Designing a nanobody against CyaY

The target is CyaY, an iron-sulfur cluster assembly protein from Burkholderiaceae.

Target sequence: MTESEFHERSEAALQALERAVDESDAGVDCSRSGSVLTLELENDTKLIVNTQLPMRQIWVAARSGGYHFAYDESGGRWLDTRDGTELFAAVSRLLSEQGGQAVAL

Starting nanobody: QVQLVETGGGLVQPGGSLRLSCTASGFTISYYALTWYRQAPGKQRELVAVIFGAGSSSNYTDSVRGRFTISRDNTKNMVYLQMNSLKPEDTAVYYCNVRAYNSWGQGTQVTVSS

In silico complex, binder last:
């Protein structure tokens, strides 16, 4: 994946996450600074989503740890490099566990 | 073409149980979060339960926690909702959903009435 393709695809993913959070009514505040997306929960904890160009990955930092997502060309989606979970499913799980209420993005 | 089909709804007395099934086609469910929503007459659709990606973890809205269990069978491409200790307040049309494809089933009616 070229640098330009990475920027386009990762930006689309961050924008889609922003939209999904805004539409979810989950009490999660979304803010963006460049390639860094901050999801702020009502319990004053955060998830940080950013892009890592050298690795061609999206990274998510949560209270439980760090998670890395690579683009799957065959399916057109970002998958967790360890267990294959799709990006939105993984963020939904992390928000749900960290916030103590069910969230589905 | 992504499709979701709910079955298993019906009429049940308070305290009873039902098991809803959702058959998915056109995609592999194992990557994605799968959800049950419900909509009572005159109310907005609300999240009931979600089962997350590869890890099989799940979460629930508070009103059903401890009574409902979401599960899935990746080999059959199916999602289930086991509903125990049903209350009149659980009366609704129940929908299976995969938000990654913005895809909904037609719903199955659950009616809990004495």
């Amino acid at each position: 994946m070229t640098e330009s393709e990475f920027h386009e695809r990762s930006e689309a993913a961050l924008q889609a996450l922003e939209r999904a959070v805004d539409e979810s009514d989950a009490g999660v505040d979304c803010s963006r600074s460049g390639s860094v997306l901050t999801l702020e929960l009502e319990n004053d904890t955060k998830l940080i989503v950013n892009t890592q160009l050298p690795m061609r990955q999206i990274w998510v930092a949560a209270r439980s740890g760090g998670y890395h997502f690579a683009y799957d060309e065959s399916g057109g989606r970002w998958l967790d490099t360890r267990d294959g979970t799709e990006l939105f499913a993984a963020v939904s799980r992390l928000l749900s566990e960290q916030g103590g209420q069910a969230v589905a993005l | 073409q992504v499709q979701l089909v709910e079955t298993g709804g019906g009429l049940v007395q308070p305290g009873g149980s039902l098991r809803l099934s959702c058959t998915a086609s056109g995609f592999t469910i194992s990557y994605y979060a799968l959800t049950w929503y419900r909509q009572a007459p005159g109310k907005q659709r609300e999240l009931v339960a979600v089962i997350f990606g590869a890890g099989s973890s799940s979460n629930y809205t508070d009103s059903v926690r401890g009574r409902f269990t979401i599960s899935r069978d990746n080999t059959k491409n199916m999602v289930y909702l086991q509903m125990n200790s049903l209350k009149p307040e659980d009366t609704a049309v129940y929908y299976c959903n995969v938000r990654a494809y913005n895809s909904w089933g037609q719903g199955t009616q659950v009616t809990v009435s004495s």

The target's site comprises a strand bearing Arg77 and Leu79, a loop from Asp83 to Glu86, a helix face from Ala89 to Glu97, and a tail ending at Leu105. Numbering is sequential along each chain rather than by an antibody scheme. All structures and binding outcomes here are predictions, with no affinity measurements behind them.

Each step makes replacements in the nanobody's parent sequence, the best design so far, and is compared with it. CDR1, CDR2 and CDR3 are the nanobody's binding loops.

What happens with threonine in place of Tyr32, aspartate in place of Ser57 and histidine in place of Arg99?

Result: Predicted binding is greatly reduced. In the parent, Tyr32 of CDR1 lies against the target's Glu86, and Ser57 of CDR2 grazes its Arg93 and Glu97. Arg99 of CDR3 touches the target's Ala104 and Leu105 and hydrogen-bonds to the Ala104 backbone. Shorter side chains may not reach as far, but the variant cannot be placed reliably, so the cause is uncertain.

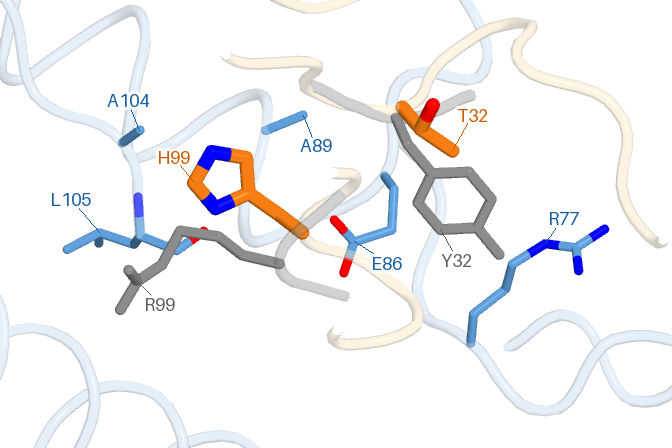
Histidine in place of Arg99 and threonine in place of Tyr32, overlaid on the parent's pose near target Glu86, Ala104 and Leu105, with old side chains gray, new ones orange and target residues blue. The close-ups each come from a single predicted structure, whose polar contacts are dashed; the text goes by what most predictions agree on, which may be fewer bonds.

How does asparagine in place of Tyr31 fare?

Result: It is a poorer predicted binder. Tyr31, in CDR1, rests on the target's Arg77 and Leu79. Asparagine instead touches the target's Gly84 and hydrogen-bonds to its backbone, keeping the main-chain bond to Glu86. The binder's Ala100 also gains a backbone hydrogen bond to Arg77. These polar gains apparently do not repay the lost ring packing.

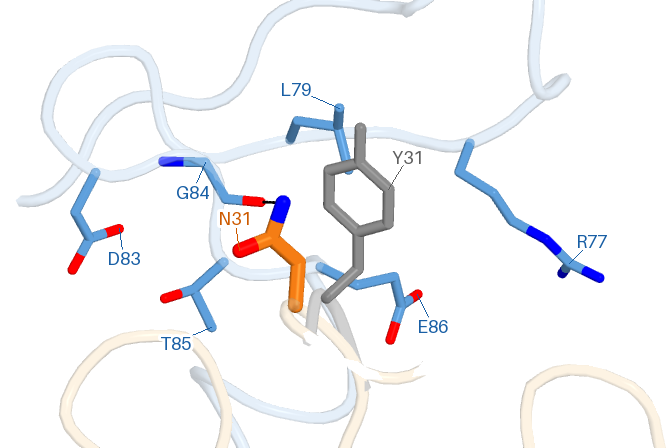
Asparagine in place of Tyr31, with target Arg77, Leu79, Gly84 and Glu86.

What about glutamate in place of Tyr31?

Result: This is predicted to destabilize the complex severely. Glutamate forms a salt bridge with the target's Arg77 and keeps the main-chain bond to Glu86, but the ring's packing is gone. An exposed salt bridge often yields little, and the acidic target loop nearby may disfavor another negative charge.

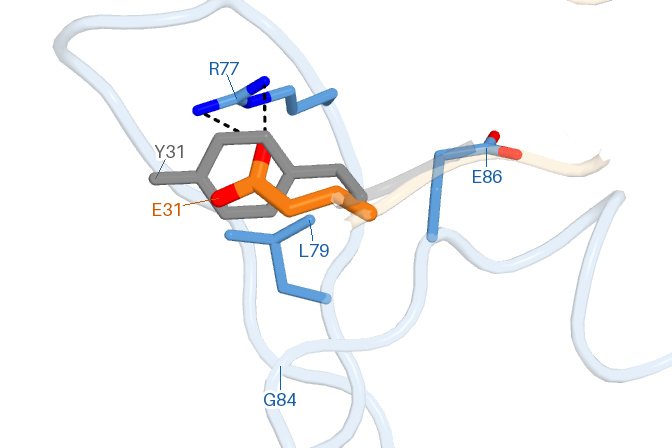
Glutamate in place of Tyr31, with target Arg77, Leu79 and Glu86.

What comes of lysine in place of Tyr31, leucine in place of Val50 and alanine in place of Ser57?

Result: The variant is a much poorer predicted binder, with no dependable pose. Lysine could be repelled by the target's Arg77, and leucine could crowd the spot where Val50 of CDR2 meets the target's Ala104. Alanine removes a hydroxyl at the interface's edge. Their effects cannot be separated.

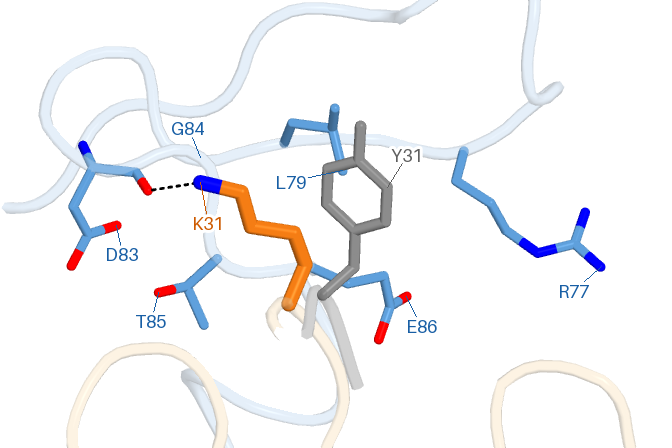
Lysine in place of Tyr31, with target Arg77, Leu79 and Glu86.

What follows from asparagine in place of Tyr31, proline in place of Ala54 and lysine in place of Arg99?

Result: Predicted binding is sharply reduced. Asparagine again trades the target's Arg77 and Leu79 for Gly84. Ala54, in CDR2, touches the target's Asp83 and makes a backbone hydrogen bond to Thr85; proline, which has no backbone NH, only rests against Thr85. Lysine keeps the bond to the target's Ala104 and the contact with Leu105. The lost Thr85 bond may compound the cost of asparagine.

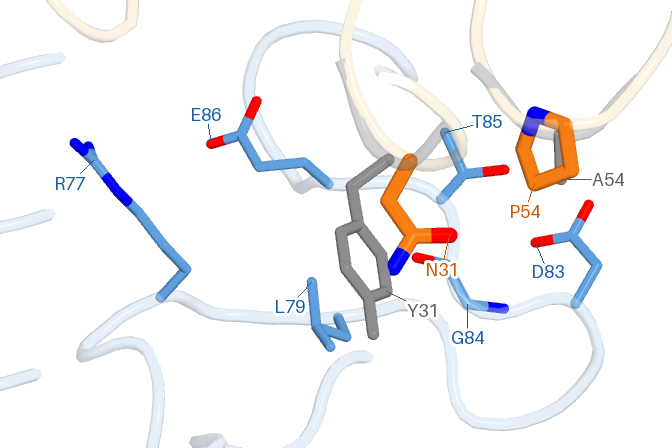
Asparagine in place of Tyr31 and proline in place of Ala54, with target Asp83, Gly84 and Thr85.

How does the design respond to valine in place of Ala33, lysine in place of Ser57 and lysine in place of Arg99?

Result: The set is predicted to destabilize the complex greatly, and its arrangement is uncertain. Ala33 of CDR1 sits against the target's Ala89, where valine may not fit. Lys57 would also bring positive charge near the target's Arg93. No single replacement can be blamed here.

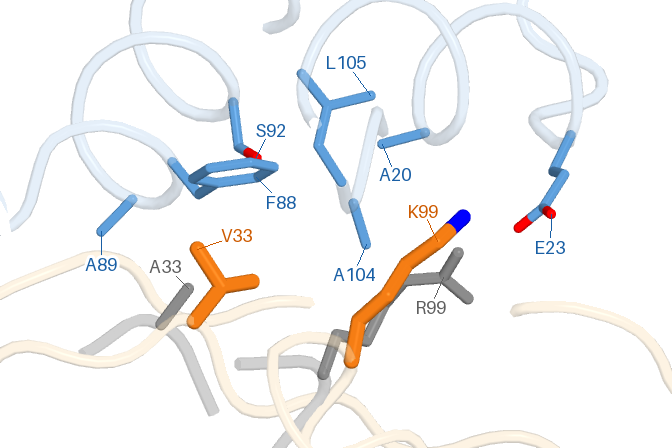
Lysine in place of Arg99 and valine in place of Ala33, with target Ala89, Ala104 and Leu105.

What is the effect of lysine in place of Tyr31, leucine in place of Phe52 and threonine in place of Arg99?

Result: This is a far poorer predicted binder, and no trustworthy pose emerges. Phe52 of CDR2 lies across Ser92, Arg93 and Ser96 of the target helix, which leucine may cover less well. The parent's contacts with the strand and tail are put at risk too.

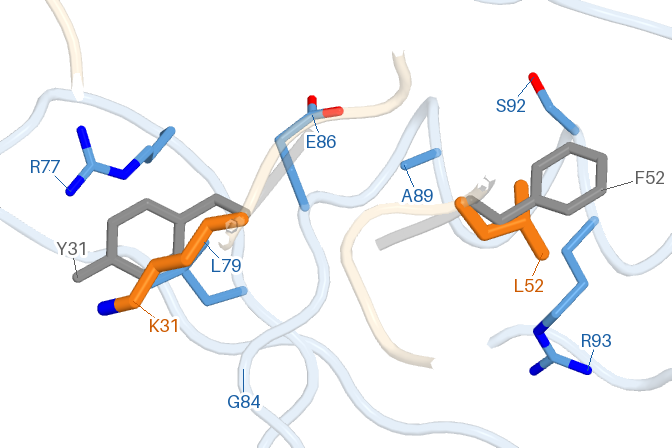
Leucine in place of Phe52 and lysine in place of Tyr31, overlaid on the parent's pose near target Arg77, Leu79, Ser92 and Arg93.

And tyrosine in place of Phe52, valine in place of Ala54 and lysine in place of Arg99?

Result: Predicted binding is improved, and all three are carried into the new parent sequence. Tyrosine keeps the ring on the helix and adds hydrogen bonds to the target's Ser96 and Val103 backbone. Valine retains the Asp83 contact and Thr85 bond while also reaching the target's Gly84. Lysine packs less against the target's Ala104 but still bonds to it, and the binder's Asn59 now hydrogen-bonds to Ser96. The added hydroxyl is a plausible contributor, though it is not tested alone.

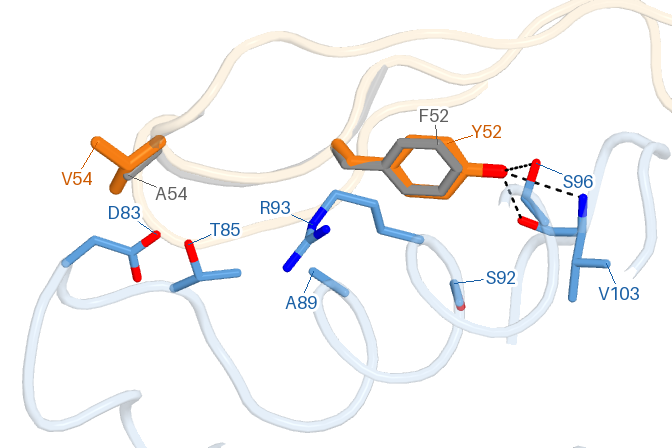
Tyrosine in place of Phe52 and valine in place of Ala54, with target Asp83, Thr85, Ser96 and Val103.

What happens with histidine in place of Tyr52, leucine in place of Gly53 and glycine in place of Ser57?

Result: These CDR2 replacements are predicted to destabilize the complex strongly, leaving its geometry unresolved. Histidine is probably too short for tyrosine's hydrogen bonds. Gly53 just brushes the target's Thr85 and Ala89, where leucine may lack room, and glycine at 57 could loosen the loop.

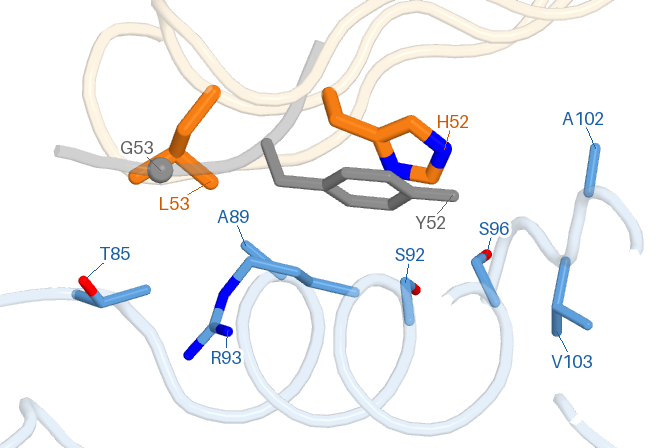
Histidine in place of Tyr52 and leucine in place of Gly53, with target Thr85, Ala89, Ser96 and Val103.

How does proline in place of Ala33 fare?

Result: Predicted binding is greatly reduced, and the nanobody has no reliable placement. Proline restricts the backbone and removes its NH, which may distort the binder where alanine meets the target's Ala89.

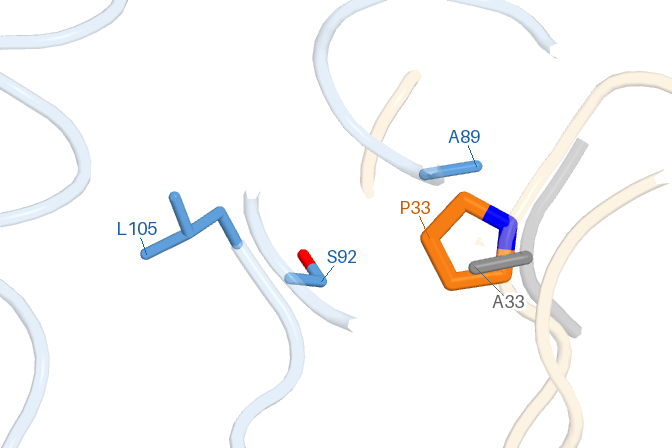
Proline in place of Ala33, with target Ala89, Ser92 and Leu105.

What comes of isoleucine in place of Tyr31, proline in place of Val54 and aspartate in place of Ser57?

Result: The combination is a much poorer predicted binder. Isoleucine leaves the target's Leu79 and touches Arg77, Gly84 and Glu86. Aspartate leans on the target's Arg93 without a salt bridge. Proline contacts the target's Asp83 and Thr85 but, as in step 5, lacks the backbone bond to Thr85. That loss is a possible cause, though not an isolated one.

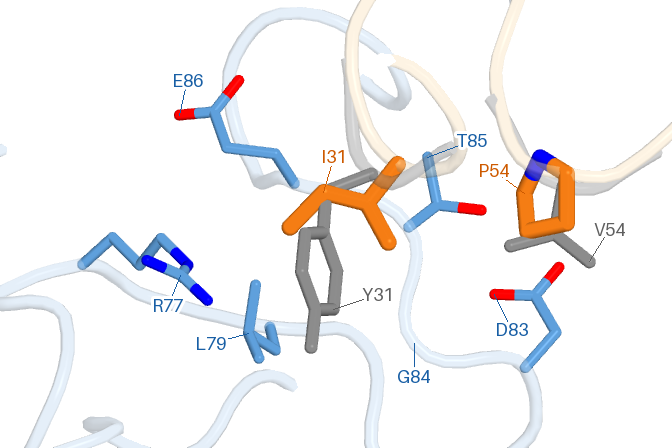
Isoleucine in place of Tyr31 and proline in place of Val54, with target Arg77, Gly84, Thr85 and Glu86.

What does valine in place of Ala33 do alone?

Result: It is predicted to destabilize the complex severely, with no credible pose. Two extra methyl groups seem too much opposite the target's Ala89, so this replacement could have been enough to account for step 6.

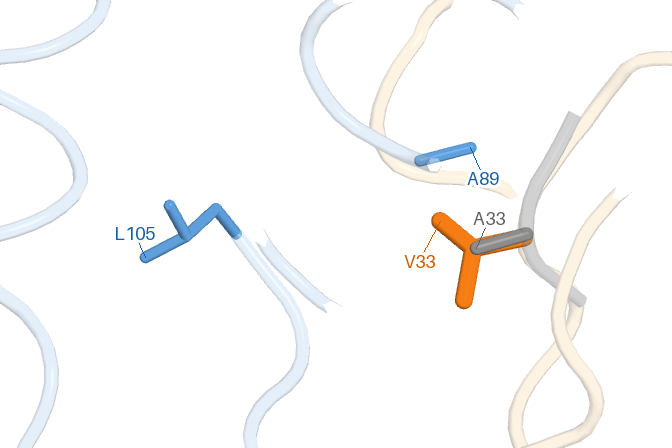
Valine in place of Ala33, with target Ala89 and Leu105.

What follows from aspartate in place of Tyr32, asparagine in place of Gly53 and alanine in place of Val54?

Result: Predicted binding is sharply reduced. In this parent, Tyr32 hydrogen-bonds to the target's Arg77 and lies against Glu86. Aspartate makes a salt bridge with the former but puts like charge beside the latter. Asparagine bonds to the target's Thr85, while alanine holds no steady contact, and the binder's Tyr31 slips off the strand toward Gly84. Repulsion and lost packing may outweigh the new bonds.

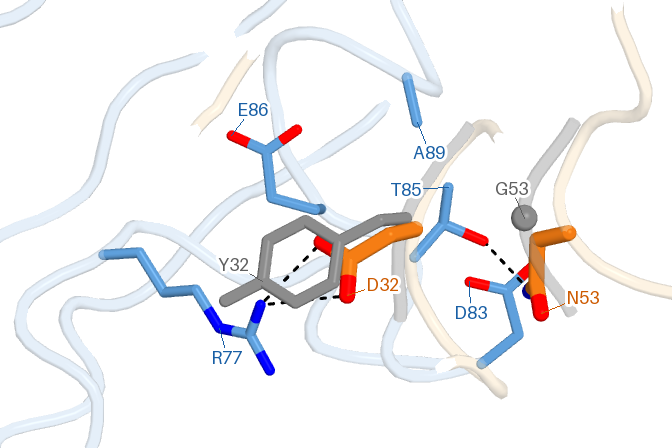
Aspartate in place of Tyr32 and asparagine in place of Gly53, with target Arg77, Thr85 and Glu86.

What about glycine in place of Tyr31, isoleucine in place of Tyr32 and histidine in place of Tyr52?

Result: This variant is a far poorer predicted binder whose position remains uncertain. It removes three tyrosines that together touch the target's strand, loop and helix. Losing so much surface and three hydroxyls probably matters, but the share of each is unknown.

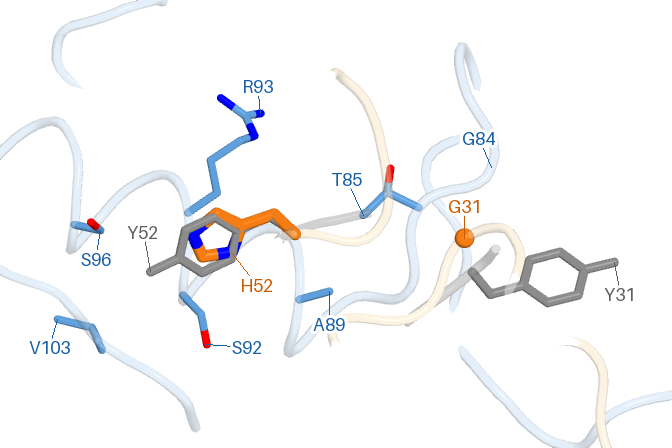
Histidine in place of Tyr52 and glycine in place of Tyr31, overlaid on the parent's pose near target Gly84, Ser92, Arg93 and Ser96.

How does methionine in place of Tyr52 fare?

Result: Predicted binding is greatly reduced, and no convincing pose is found. Methionine offers neither a flat ring for the target helix nor a hydroxyl for Ser96 and Val103. Since phenylalanine supports a pose in the starting design, the ring itself seems important.

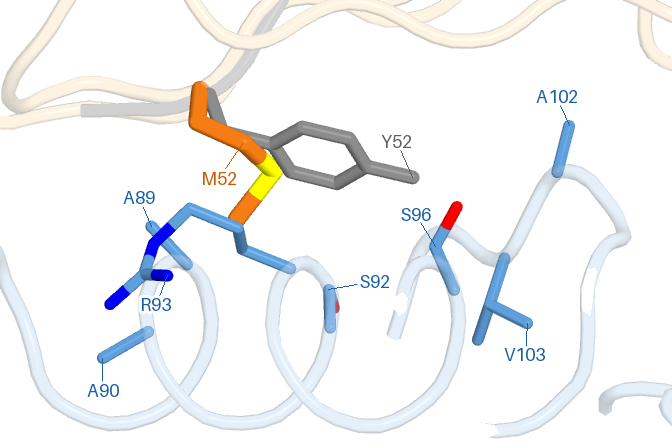
Methionine in place of Tyr52, overlaid on the parent's pose near target Ser92, Arg93, Ser96 and Val103.

What is the effect of tryptophan in place of Ala33?

Result: It is predicted to destabilize the complex greatly, leaving the binding mode unclear. Together with valine and proline, this suggests that the space facing the target's Ala89 admits little more than a methyl group.

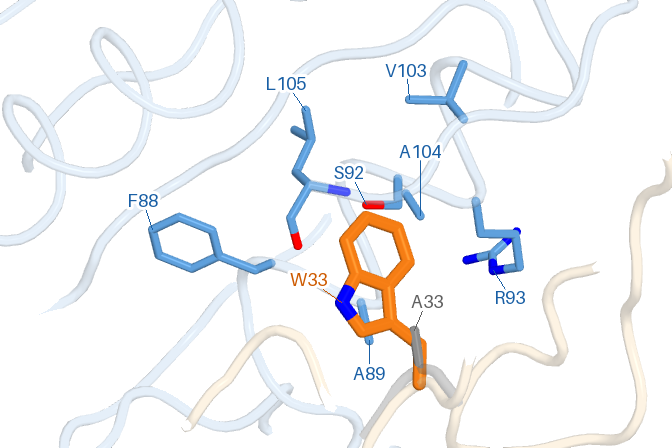
Tryptophan in place of Ala33, overlaid on the parent's pose near target Phe88, Ala89 and Ser92.

What happens with arginine in place of Lys99?

Result: Predicted binding is essentially unchanged, and lysine stays. Arginine keeps the contact with the target's Leu105, though here without the bond to the Ala104 backbone. Either long, basic side chain seems adequate, so the gain in step 8 probably comes from the CDR2 replacements.

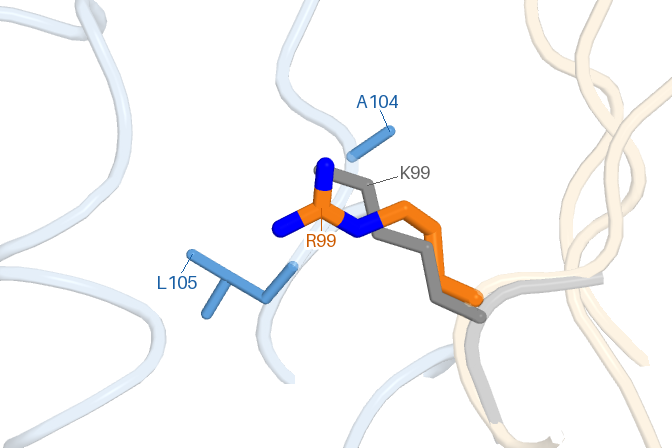
Arginine in place of Lys99, with target Ala104 and Leu105.

And tyrosine in place of Val54?

Result: It is about an equal predicted binder, and valine stays. Tyrosine rests on the target's Gly84 and Thr85, giving up the Asp83 contact and the backbone bond to Thr85. Its broader surface may compensate, so that bond is apparently not essential.

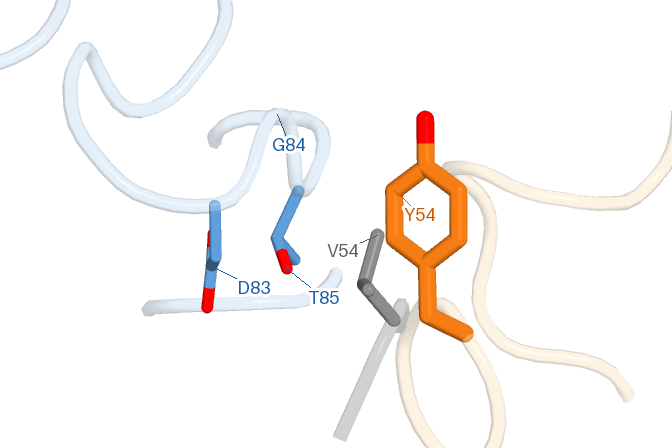
Tyrosine in place of Val54, with target Asp83, Gly84 and Thr85.

What does isoleucine in place of Tyr31 do alone?

Result: It is predicted to stabilize the complex and is kept. Isoleucine leaves the target's Arg77 and Leu79 to nestle against Gly84, Thr85 and Glu86, preserving the main-chain bond to Glu86. The binder's Val54 gains packing against Thr85, while its framework Leu47 loses touch with the target's Ala102. A compact nonpolar side chain appears to suit this loop, and the drop in step 11 probably arises from the accompanying replacements.

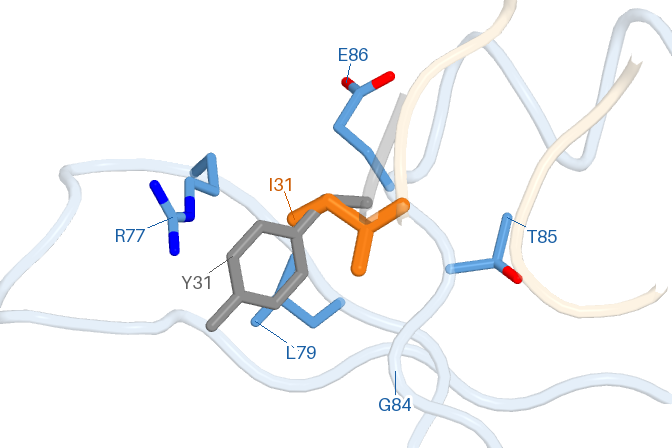
Isoleucine in place of Tyr31, with target Arg77, Gly84, Thr85 and Glu86.

The best design overall carries Ile31, Tyr52, Val54 and Lys99. It is a far better predicted binder than the start, and its interface is modelled with confidence.

Final nanobody: QVQLVETGGGLVQPGGSLRLSCTASGFTISIYALTWYRQAPGKQRELVAVIYGVGSSSNYTDSVRGRFTISRDNTKNMVYLQMNSLKPEDTAVYYCNVKAYNSWGQGTQVTVSS

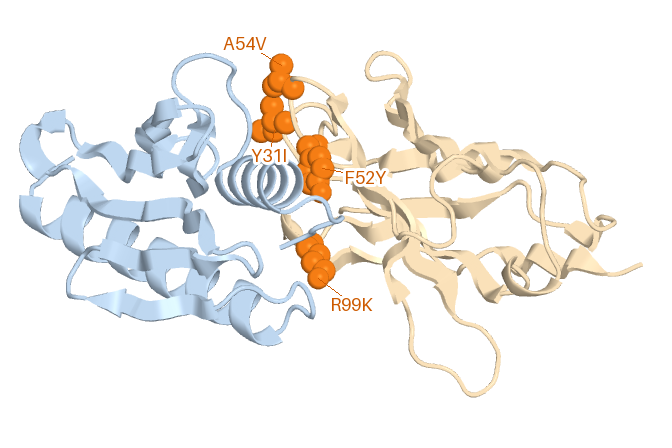
The final complex, with the target pale blue, the binder pale orange and side chains that differ from the start as orange spheres.

What does this target want from a binder?

At the target's acidic loop, the predictions favor nonpolar packing backed by main-chain hydrogen bonds. Binder position 31 does best with isoleucine, while 54 accepts valine or tyrosine. The binder's Tyr32 links the target's Arg77 and Glu86, and every variant replacing it fares poorly, though always alongside other changes.

At the target helix, the predictions favor little alanine at binder position 33 and an aromatic ring at 52, where tyrosine can bond to both Ser96 and the tail. The binder's Asn59 also joins helix and tail, bonding to Ser96 and the Gln101 backbone. Lysine or arginine at binder position 99 serves against the target's Leu105.

The predictions argue against enlarging Ala33, removing the ring at 52, or putting asparagine or glutamate at 31. Proline at 54, aspartate at 32 and larger residues at 53 are suspect, but appear only in combinations. Both variants that gain a salt bridge to the target's Arg77 are much poorer predicted binders, so pairing with that charge seems no substitute for a close fit.